# Substitutions in a minibinder against an AraC effector-binding domain

The site on this bacterial AraC effector-binding domain-containing protein mixes aromatic rings and prolines with charged side chains and exposed backbone. A binder must cover the nonpolar surface while leaving the polar groups either solvated or paired. The structures and binding effects described here are model predictions, not experimental findings.

Target sequence: MKPIQREEFTVRGLSVRTTNRAETQPETAIIPGLWQEFGRVCGNCAEPVRVYGVYSDYDSDIHGEFAVTAALPGDFPHPGAREVTIPAGTYLSFEGSGPCPATVIALWQKVWEYFARGNAPARTYRCDFEEYTGRESVAIFIGITNGKEENA

Starting binder, 84 residues: SLMKMIQILILRVIQFYFFNGDASGSFPVKDKDDGETYTVTIQSLKVKPKDDYWHATVKFKLEDEDGDSKDKTMILRVKKLKLN

Here is the predicted structure of the unmutated complex.
Amino acid sequence: MKPIQREEFTVRGLSVRTTNRAETQPETAIIPGLWQEFGRVCGNCAEPVRVYGVYSDYDSDIHGEFAVTAALPGDFPHPGAREVTIPAGTYLSFEGSGPCPATVIALWQKVWEYFARGNAPARTYRCDFEEYTGRESVAIFIGITNGKEENA
Amino acid sequence: SLMKMIQILILRVIQFYFFNGDASGSFPVKDKDDGETYTVTIQSLKVKPKDDYWHATVKFKLEDEDGDSKDKTMILRVKKLKLN
């Protein structure tokens, strides 16, 4: 993993609000259903496009509510579609190649292990996202603070 | 527990299956109680719709660090998202 600057960009897709606690139980988790509806709308996309899973609009931190958006960089033909802006800033990038879902699952475990160490940078809790660039290519971007954003 | 952590990761497997129909692969799971890292290998996923939930049957191999493995079956009732 390494820090990287990303410029602001927008994506369009379907959003839900949830908590990490809700997502640990099959009976309360709503993210699987979000991706099912996203997949239904994207239908028979035979060719790879960039796909995003965006975690944003945090009420607080990992313990509060947040939005999850399954999205494309272009138009998303659904009456409930929302545009989400991924802010410019510093992100820690975690990149992987290999079959999904296993590759992205392993990447999230690396993210959790990294931030459990005592020396990780502070997370912003503004926006974190997954970027899928092919059937076997994925990266996770975790928003982190830099000195400029904390200048009062 | 180990089986609870596996359940959480299986929900992510089901999530990706819903997105693109792919449920294959292997991933590690660390058991906090014994410090051992296990390997979970997905063998099959069968998802049936019900009125209020998805009925998912997941078969997987659980392998310890010594290479000993067992076949497991997990059945989950996964909430349907209702958008109207």
């Amino acid at each position: 993993m390494k820090p990287i600057q990303r410029e602001e960009f927008t994506v369009r897709g379907l959003s839900v609000r949830t908590t990490n606690r809700a997502e640990t139980q099959p009976e309360t988790a709503i993210i699987p259903g979000l991706w099912q509806e996203f997949g239904r709308v994207c239908g028979n996309c035979a060719e790879p496009v960039r796909v995003y899973g965006v975690y944003s609009d945090y009420d607080s931190d990992i313990h509060g509510e947040f939005a999850v958006t399954a999205a494309l960089p272009g138009d998303f033909p659904h009456p409930g579609a929302r545009e989400v802006t991924i802010p410019a800033g510093t992100y820690l990038s975690f990149e992987g190649s290999g079959p999904c879902p296993a590759t992205v699952i392993a990447l999230w475990q690396k993210v959790w292990e990294y931030f459990a160490r005592g020396n990780a940078p502070a997370r912003t809790y503004r926006c974190d996202f997954e970027e899928y660039t092919g059937r076997e290519s994925v990266a996770i971007f975790i928003g982190i603070t830099n000195g400029k954003e904390e200048n009062a | 527990s180990l089986m609870k952590m596996i359940q959480i990761l299986i929900l992510r497997v089901i999530q990706f299956y819903f997105f693109n129909g792919d449920a294959s692969g292997s991933f590690p799971v660390k058991d906090k109680d014994d410090g051992e890292t296990y390997t979970v290998t997905i063998q099959s996923l069968k998802v049936k719709p019900k009125d209020d939930y998805w009925h998912a049957t997941v078969k997987f191999k659980l392998e310890d660090e010594d290479g000993d493995s067992k076949d497991k079956t997990m059945i989950l009732r996964v909430k349907k998202l209702k958008l109207n």

Each candidate is built on the baseline, the best design up to that point.

## N20R

Relative to the starting baseline, N20R gives a better predicted binder. On binder helix 1, N20 only grazes target R135, whereas the longer arginine hydrogen-bonds to the backbone of target G134. That reach plausibly explains the gain, and R20 enters the baseline.

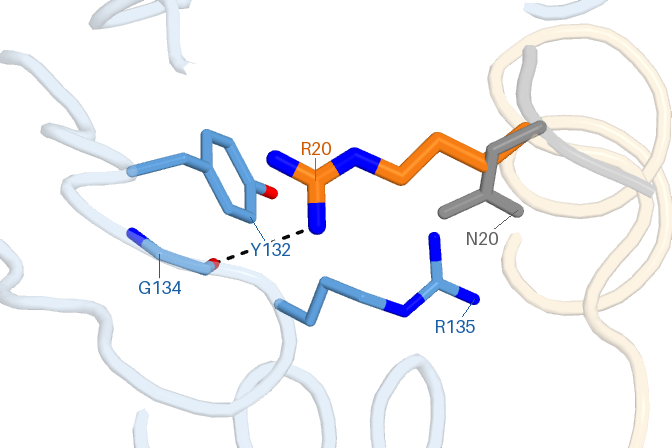
N20R near target Y132, G134 and R135, with the old side chain gray, the new one orange and target residues blue. Each close-up shows one of several predicted models, with close polar atoms joined by dashes; a bond that most other predictions lack is treated as absent in the text.

## R77K

R77K likely leaves predicted complex formation about the same. Either side chain keeps a positive charge on binder strand 4 and merely brushes target P26 and E27, so little seems at stake. The baseline retains R77.

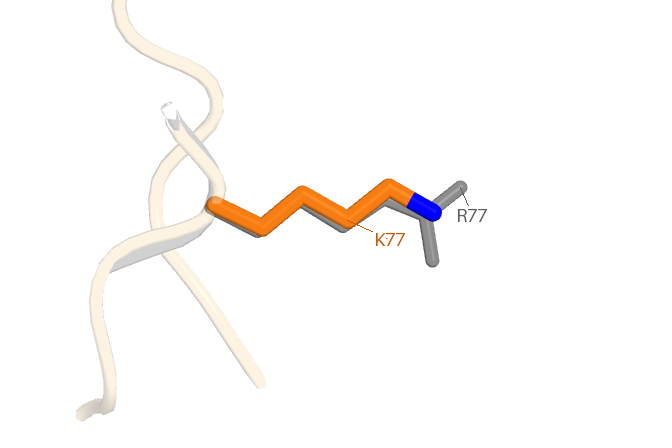
R77K, with no target residue close enough to draw.

## L83I

Should L83I be adopted, the target is expected to be held about equally tightly. Both isomers rest against target L14 and E37 from a binder loop, suggesting that branching matters little here. L83 stays.

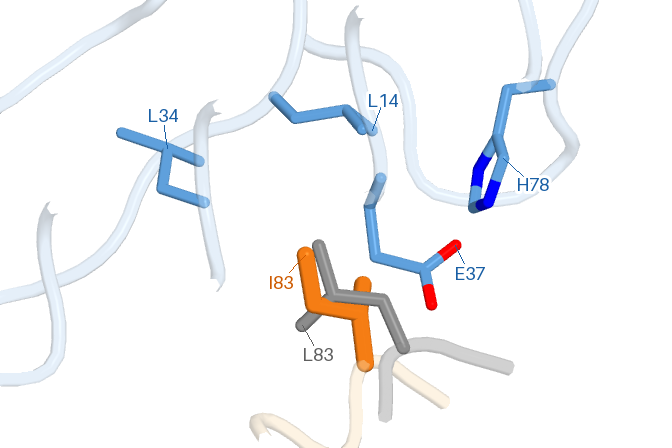
L83I near target L14, L34, E37 and H78.

## R20N+K50D+H55K

Against the baseline, R20N+K50D+H55K makes a far poorer predicted binder. Reverting binder R20 removes the bond to target G134, and binder K79 loses its hold on target P26 and I30. Binder positions 50, in a loop, and 55, on strand 3, make no lasting target contact before or after, though they may contribute indirectly. The candidate is dropped.

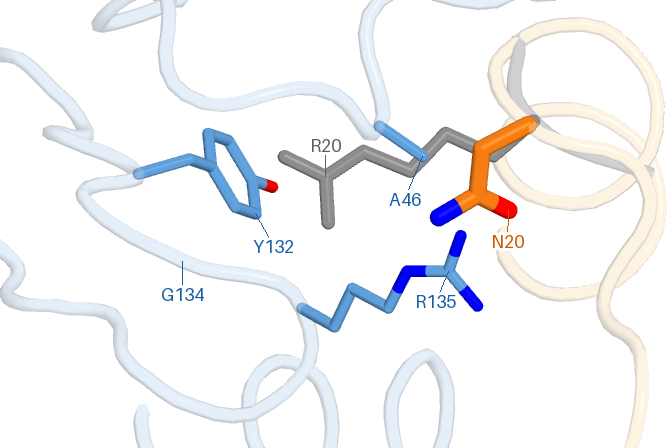
R20N near target Y132, G134 and R135.

## L11R+R77F+N84D

L11R+R77F+N84D is predicted to disfavor complex formation. On binder helix 1, R11 gives up leucine's contact with target P26, meeting P32 and hydrogen-bonding to the E23 and T24 backbone instead. Binder F77 remains peripheral, and terminal D84 loses a faint contact. The new bonds may not repay the cost of desolvating arginine, but no substitution is isolated. None is kept.

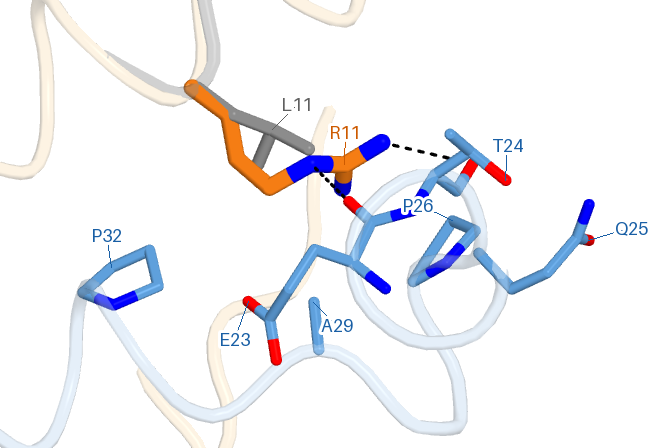
L11R near target E23, T24, P26 and P32.

## Q7M+R20F+L81V

With Q7M+R20F+L81V, the target is expected to be held more weakly. On binder helix 1, M7 and F20 lie against the target but cannot reproduce the side-chain hydrogen bonds to its T24 and G134 backbone. Binder loop residue V81 exchanges target L34 for I30. Lost polar pairing is a plausible cause, and the baseline stands.

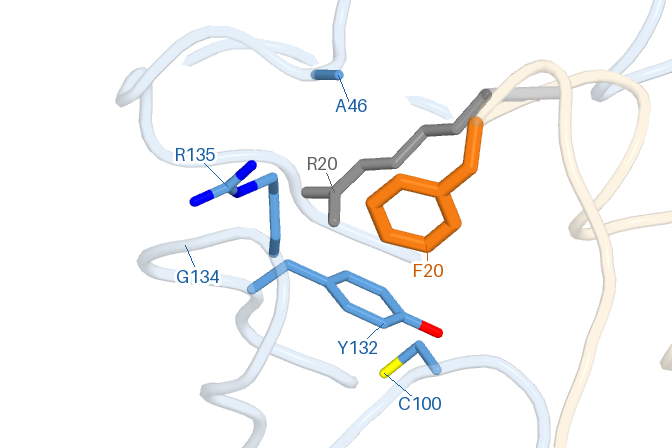
R20F near target C100, G134 and R135.

## Q15W

Compared with the baseline, Q15W yields a poorer predicted binder and is discarded. This helix 1 position meets target I31, P32 and W35 with either side chain, so the contacts do not explain the loss. The bulky indole may simply fit less comfortably than glutamine.

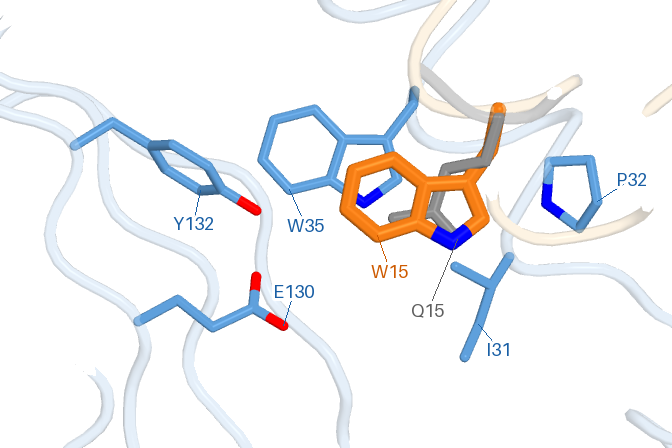
Q15W near target I31, P32 and W35.

## F16M+F18L+S69T

F16M+F18L+S69T likely favors complex formation, as modelled. On binder helix 1, M16 keeps target C100, P101 and Y132 but releases V104, while L18 keeps target P32 and Q36. Binder position 69, on strand 4, stays off the interface.

Elsewhere, binder R12 gains a hydrogen bond to target Y132, and binder F19 reaches target G39. Slimmer side chains may let the helix settle better, though the credit cannot be divided. All three substitutions enter the baseline.

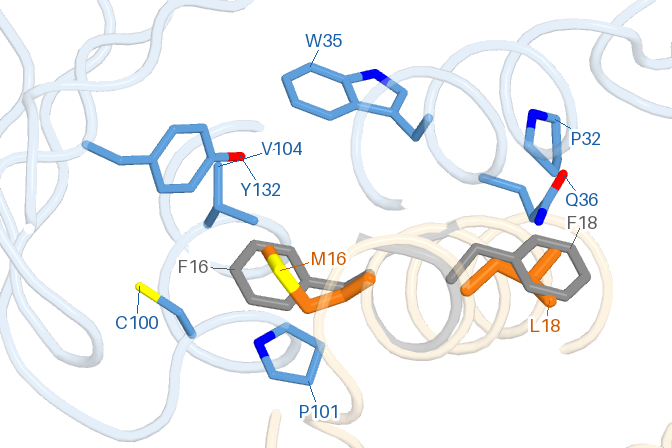
F16M+F18L near target P32, Q36, C100, P101 and Y132.

## F19V

Should F19V be adopted, the predicted hold on the target will be far weaker. From binder helix 1, F19 spans target W35, F38, G39 and V51, while valine reaches only W35. The short side chain apparently leaves a hydrophobic pocket underfilled, and F19 stays.

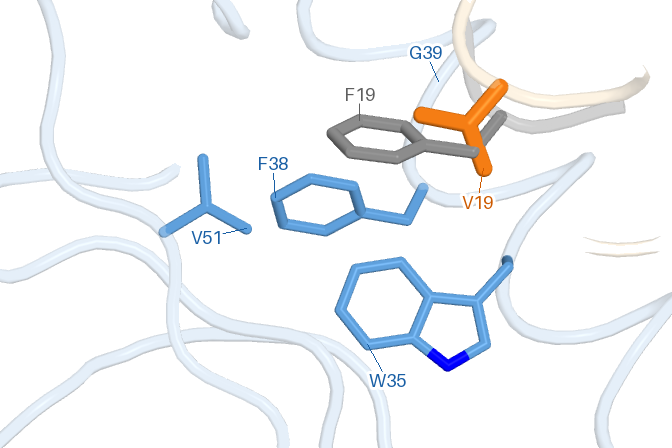
F19V near target W35, F38, G39 and V51.

## I8V+W54N

Relative to the baseline, I8V+W54N improves predicted binding. V8 preserves the helix 1 contact with target T24. On binder strand 3, N54 hydrogen-bonds to target Q36, where tryptophan only leaned against it, and an amide is a natural partner for another amide.

A binder loop also engages, with A23 against target P101 and the S24 backbone bonded to that of target C100. Any of these changes could contribute, and both substitutions are carried forward.

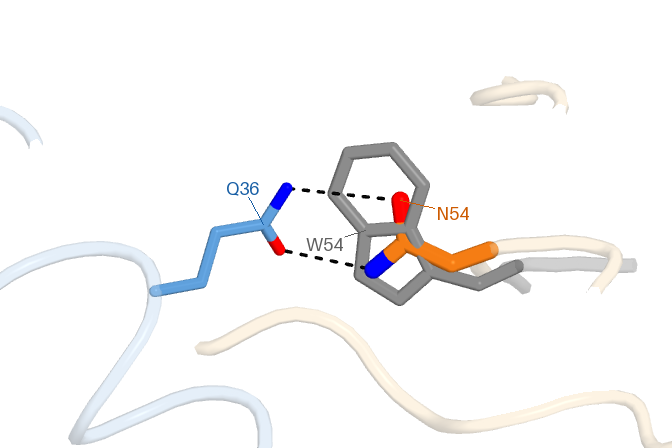
W54N near target Q36.

## L11I+R20E+S24L

L11I+R20E+S24L is predicted to strongly disfavor complex formation. Binder I11 loses target T24, and binder L24 loses the backbone bond to target C100. Despite its complementary charge, binder E20 fails to engage target R135, whose backbone R20 bonds in this baseline. The binder also shifts, and its R12 loses a salt bridge to target E130, so the damage looks distributed. The baseline is unchanged.

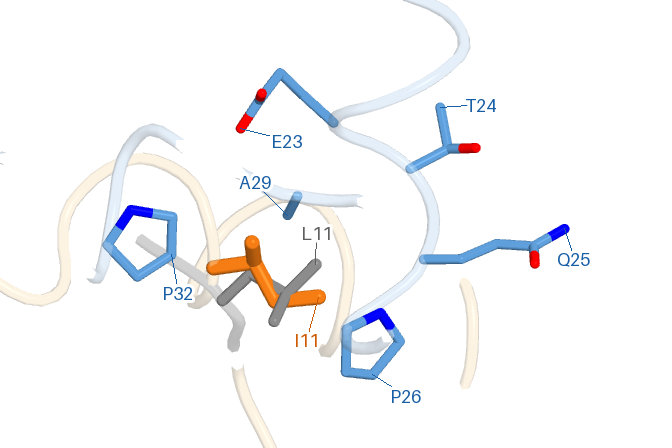
L11I near target T24, P26 and P32.

## L11H+S26M

With L11H+S26M, the target is expected to be held far more weakly. The more polar binder H11 keeps target P26 but loses T24, while position 26, on binder strand 1, still only skims target A102. The neighboring binder S24 loses its backbone bonds to target C100 and A102, which may matter as much as either direct change. Neither substitution is kept.

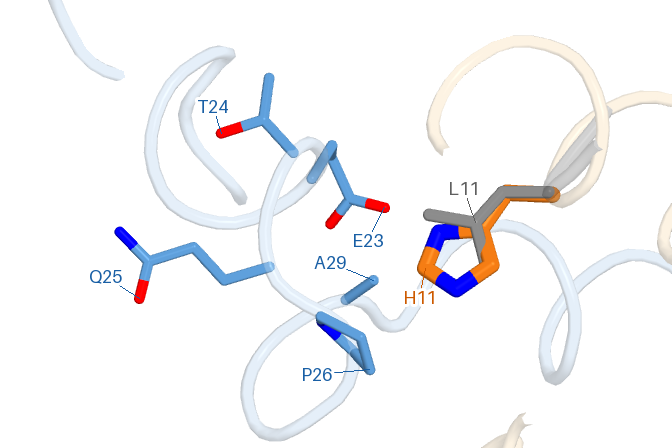
L11H near target T24, Q25 and P26.

## Q15Y+L18F+R77F

Against the baseline, Q15Y+L18F+R77F makes a much poorer predicted binder. Binder Y15 adds contact with target Q36, while binder F18 comes away from P32 and Q36, and binder F77 stays marginal. The salt bridge to target E130 also disappears. Since phenylalanine at 18 makes contact in the starting binder, crowding by Y15, one turn away, is a reasonable inference. The candidate is set aside.

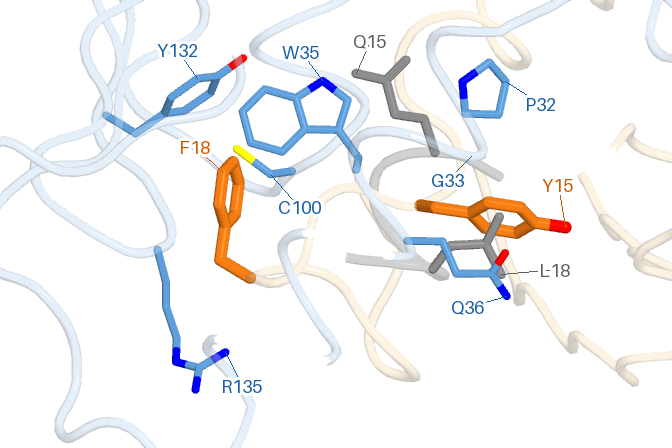
Q15Y+L18F near target P32, W35 and Q36.

## F19I

F19I likely disfavors complex formation by a large computed margin. Like valine, isoleucine retains target W35 and loses F38, G39 and V51. Hydrophobicity alone seems insufficient without the reach and flat shape of the ring, and the baseline keeps F19.

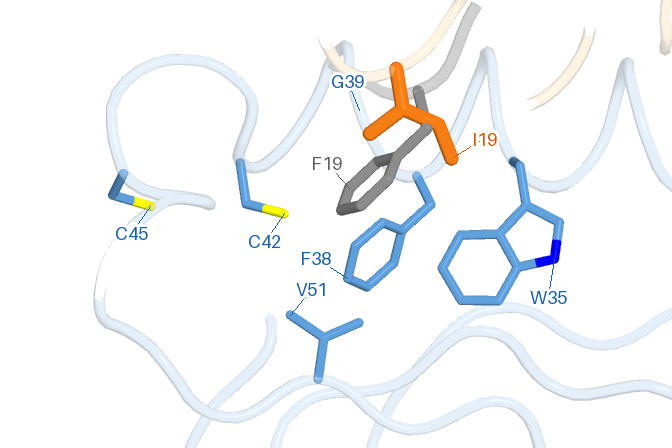
F19I near target W35, F38, G39 and V51.

## P28N+V78F

Should P28N+V78F be adopted, a much weaker hold on the target is predicted. On binder strand 1, N28 loses the backbone hydrogen bond to target Q109, perhaps because proline's rigidity positions that backbone. On strand 4, F78 meets target P32 just as valine does, adding bulk without a new partner. Either could be responsible, and both are dropped.

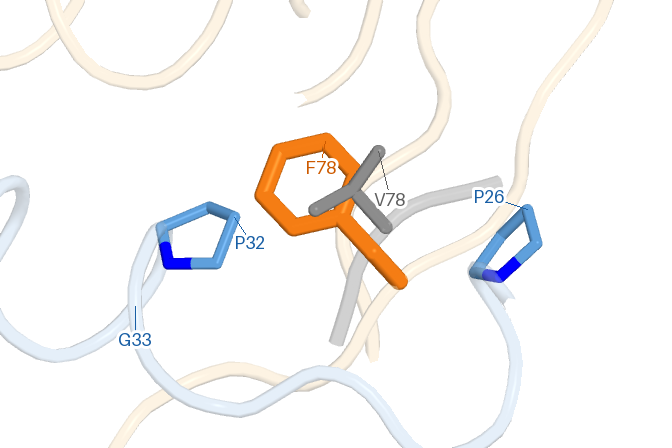
V78F near target P26, P32 and G33.

## F19I+S26L+P28Y

Compared with the baseline, F19I+S26L+P28Y gives a far poorer predicted binder. Binder I19 again reaches only target W35, binder Y28 loses the bond to target Q109, and binder L26 hardly meets target A102. F19I causes a large loss alone and could suffice here, leaving the others' effects unresolved. The baseline stands.

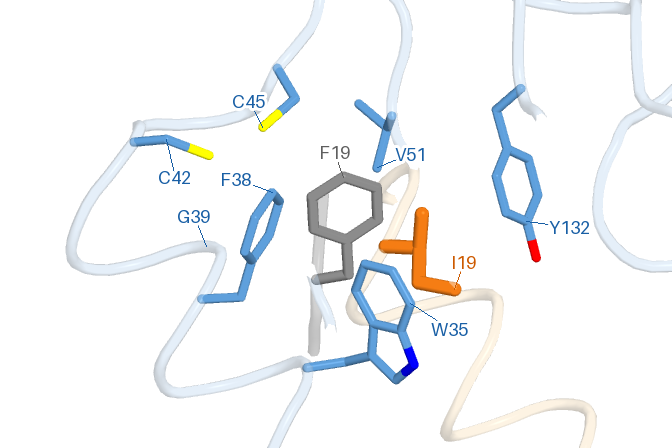
F19I near target W35, F38, V51 and Y132.

## A23F+V78Y

A23F+V78Y is modelled as strongly disfavoring complex formation. In the binder loop, F23 makes less contact with target P101 than alanine does, suggesting too little room for a ring. Binder Y78 adds target P26, but helix 1 loses contacts with target T24, P32 and G39. Bulk at either position may disturb the fit, and neither substitution is retained.

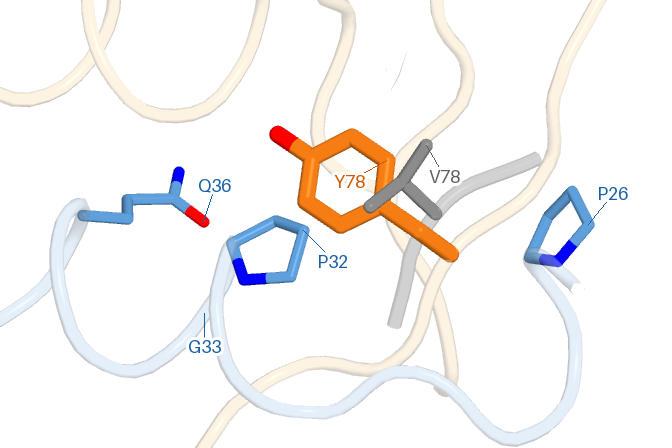
V78Y near target P26, P32, G33 and Q36.

## L11I+L18F+D22K

With L11I+L18F+D22K, the expected hold on the target is far weaker. Binder I11 broadens its contacts and binder F18 keeps target P32 and Q36, but the binder loop loses the D22 salt bridge to target R135. Placing lysine near that arginine is a plausible cause, although it is not tested alone. The candidate is dropped.

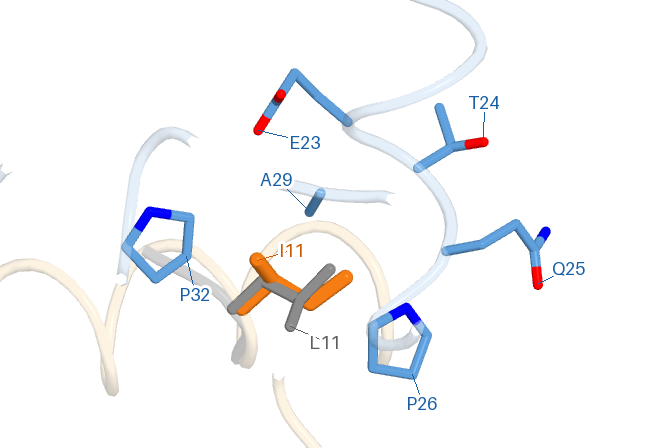
L11I near target T24, Q25, P26 and P32.

## The resulting design and what the target favors

The best design carries I8V+F16M+F18L+N20R+W54N+S69T. It is predicted to bind far better than the start, with a confidently modelled interface.

Final sequence: SLMKMIQVLILRVIQMYLFRGDASGSFPVKDKDDGETYTVTIQSLKVKPKDDYNHATVKFKLEDEDGDTKDKTMILRVKKLKLN

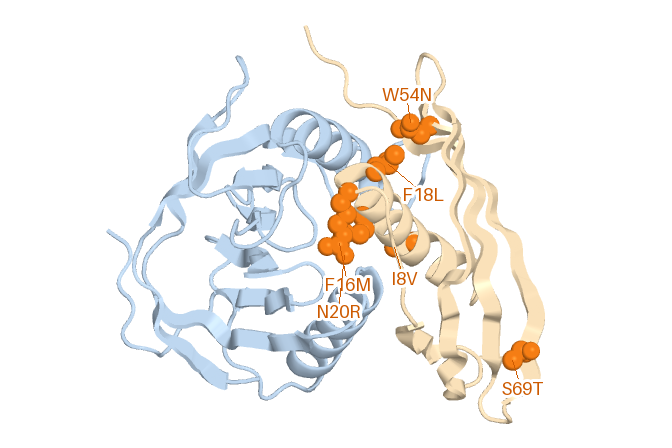
The final complex, with the target pale blue, the binder pale orange and side chains that differ from the start as orange spheres.

The predictions favor an interface carried by binder helix 1. The clearest preference is for phenylalanine at 19, against target W35, F38, G39 and V51. Single substitutions also support glutamine over tryptophan at binder position 15, and arginine over asparagine at 20, where it reaches the target backbone around G134 and R135.

Combined substitutions give less direct support to moderate nonpolar side chains at binder L11, M16 and L18, small ones at A23 and V78, and proline at 28. The favored design also pairs binder R12 with target E130, binder D22 with target R135, binder N54 with target Q36, and the binder S24 backbone with target C100 and A102.

Conservative swaps at binder positions 77 and 83 appear neutral. The predictions argue against short, branched side chains at binder position 19 and, more tentatively, against polar residues at 11, charge reversal at 20 or 22, and large rings at 15, 23 or 78, even when such changes add contacts.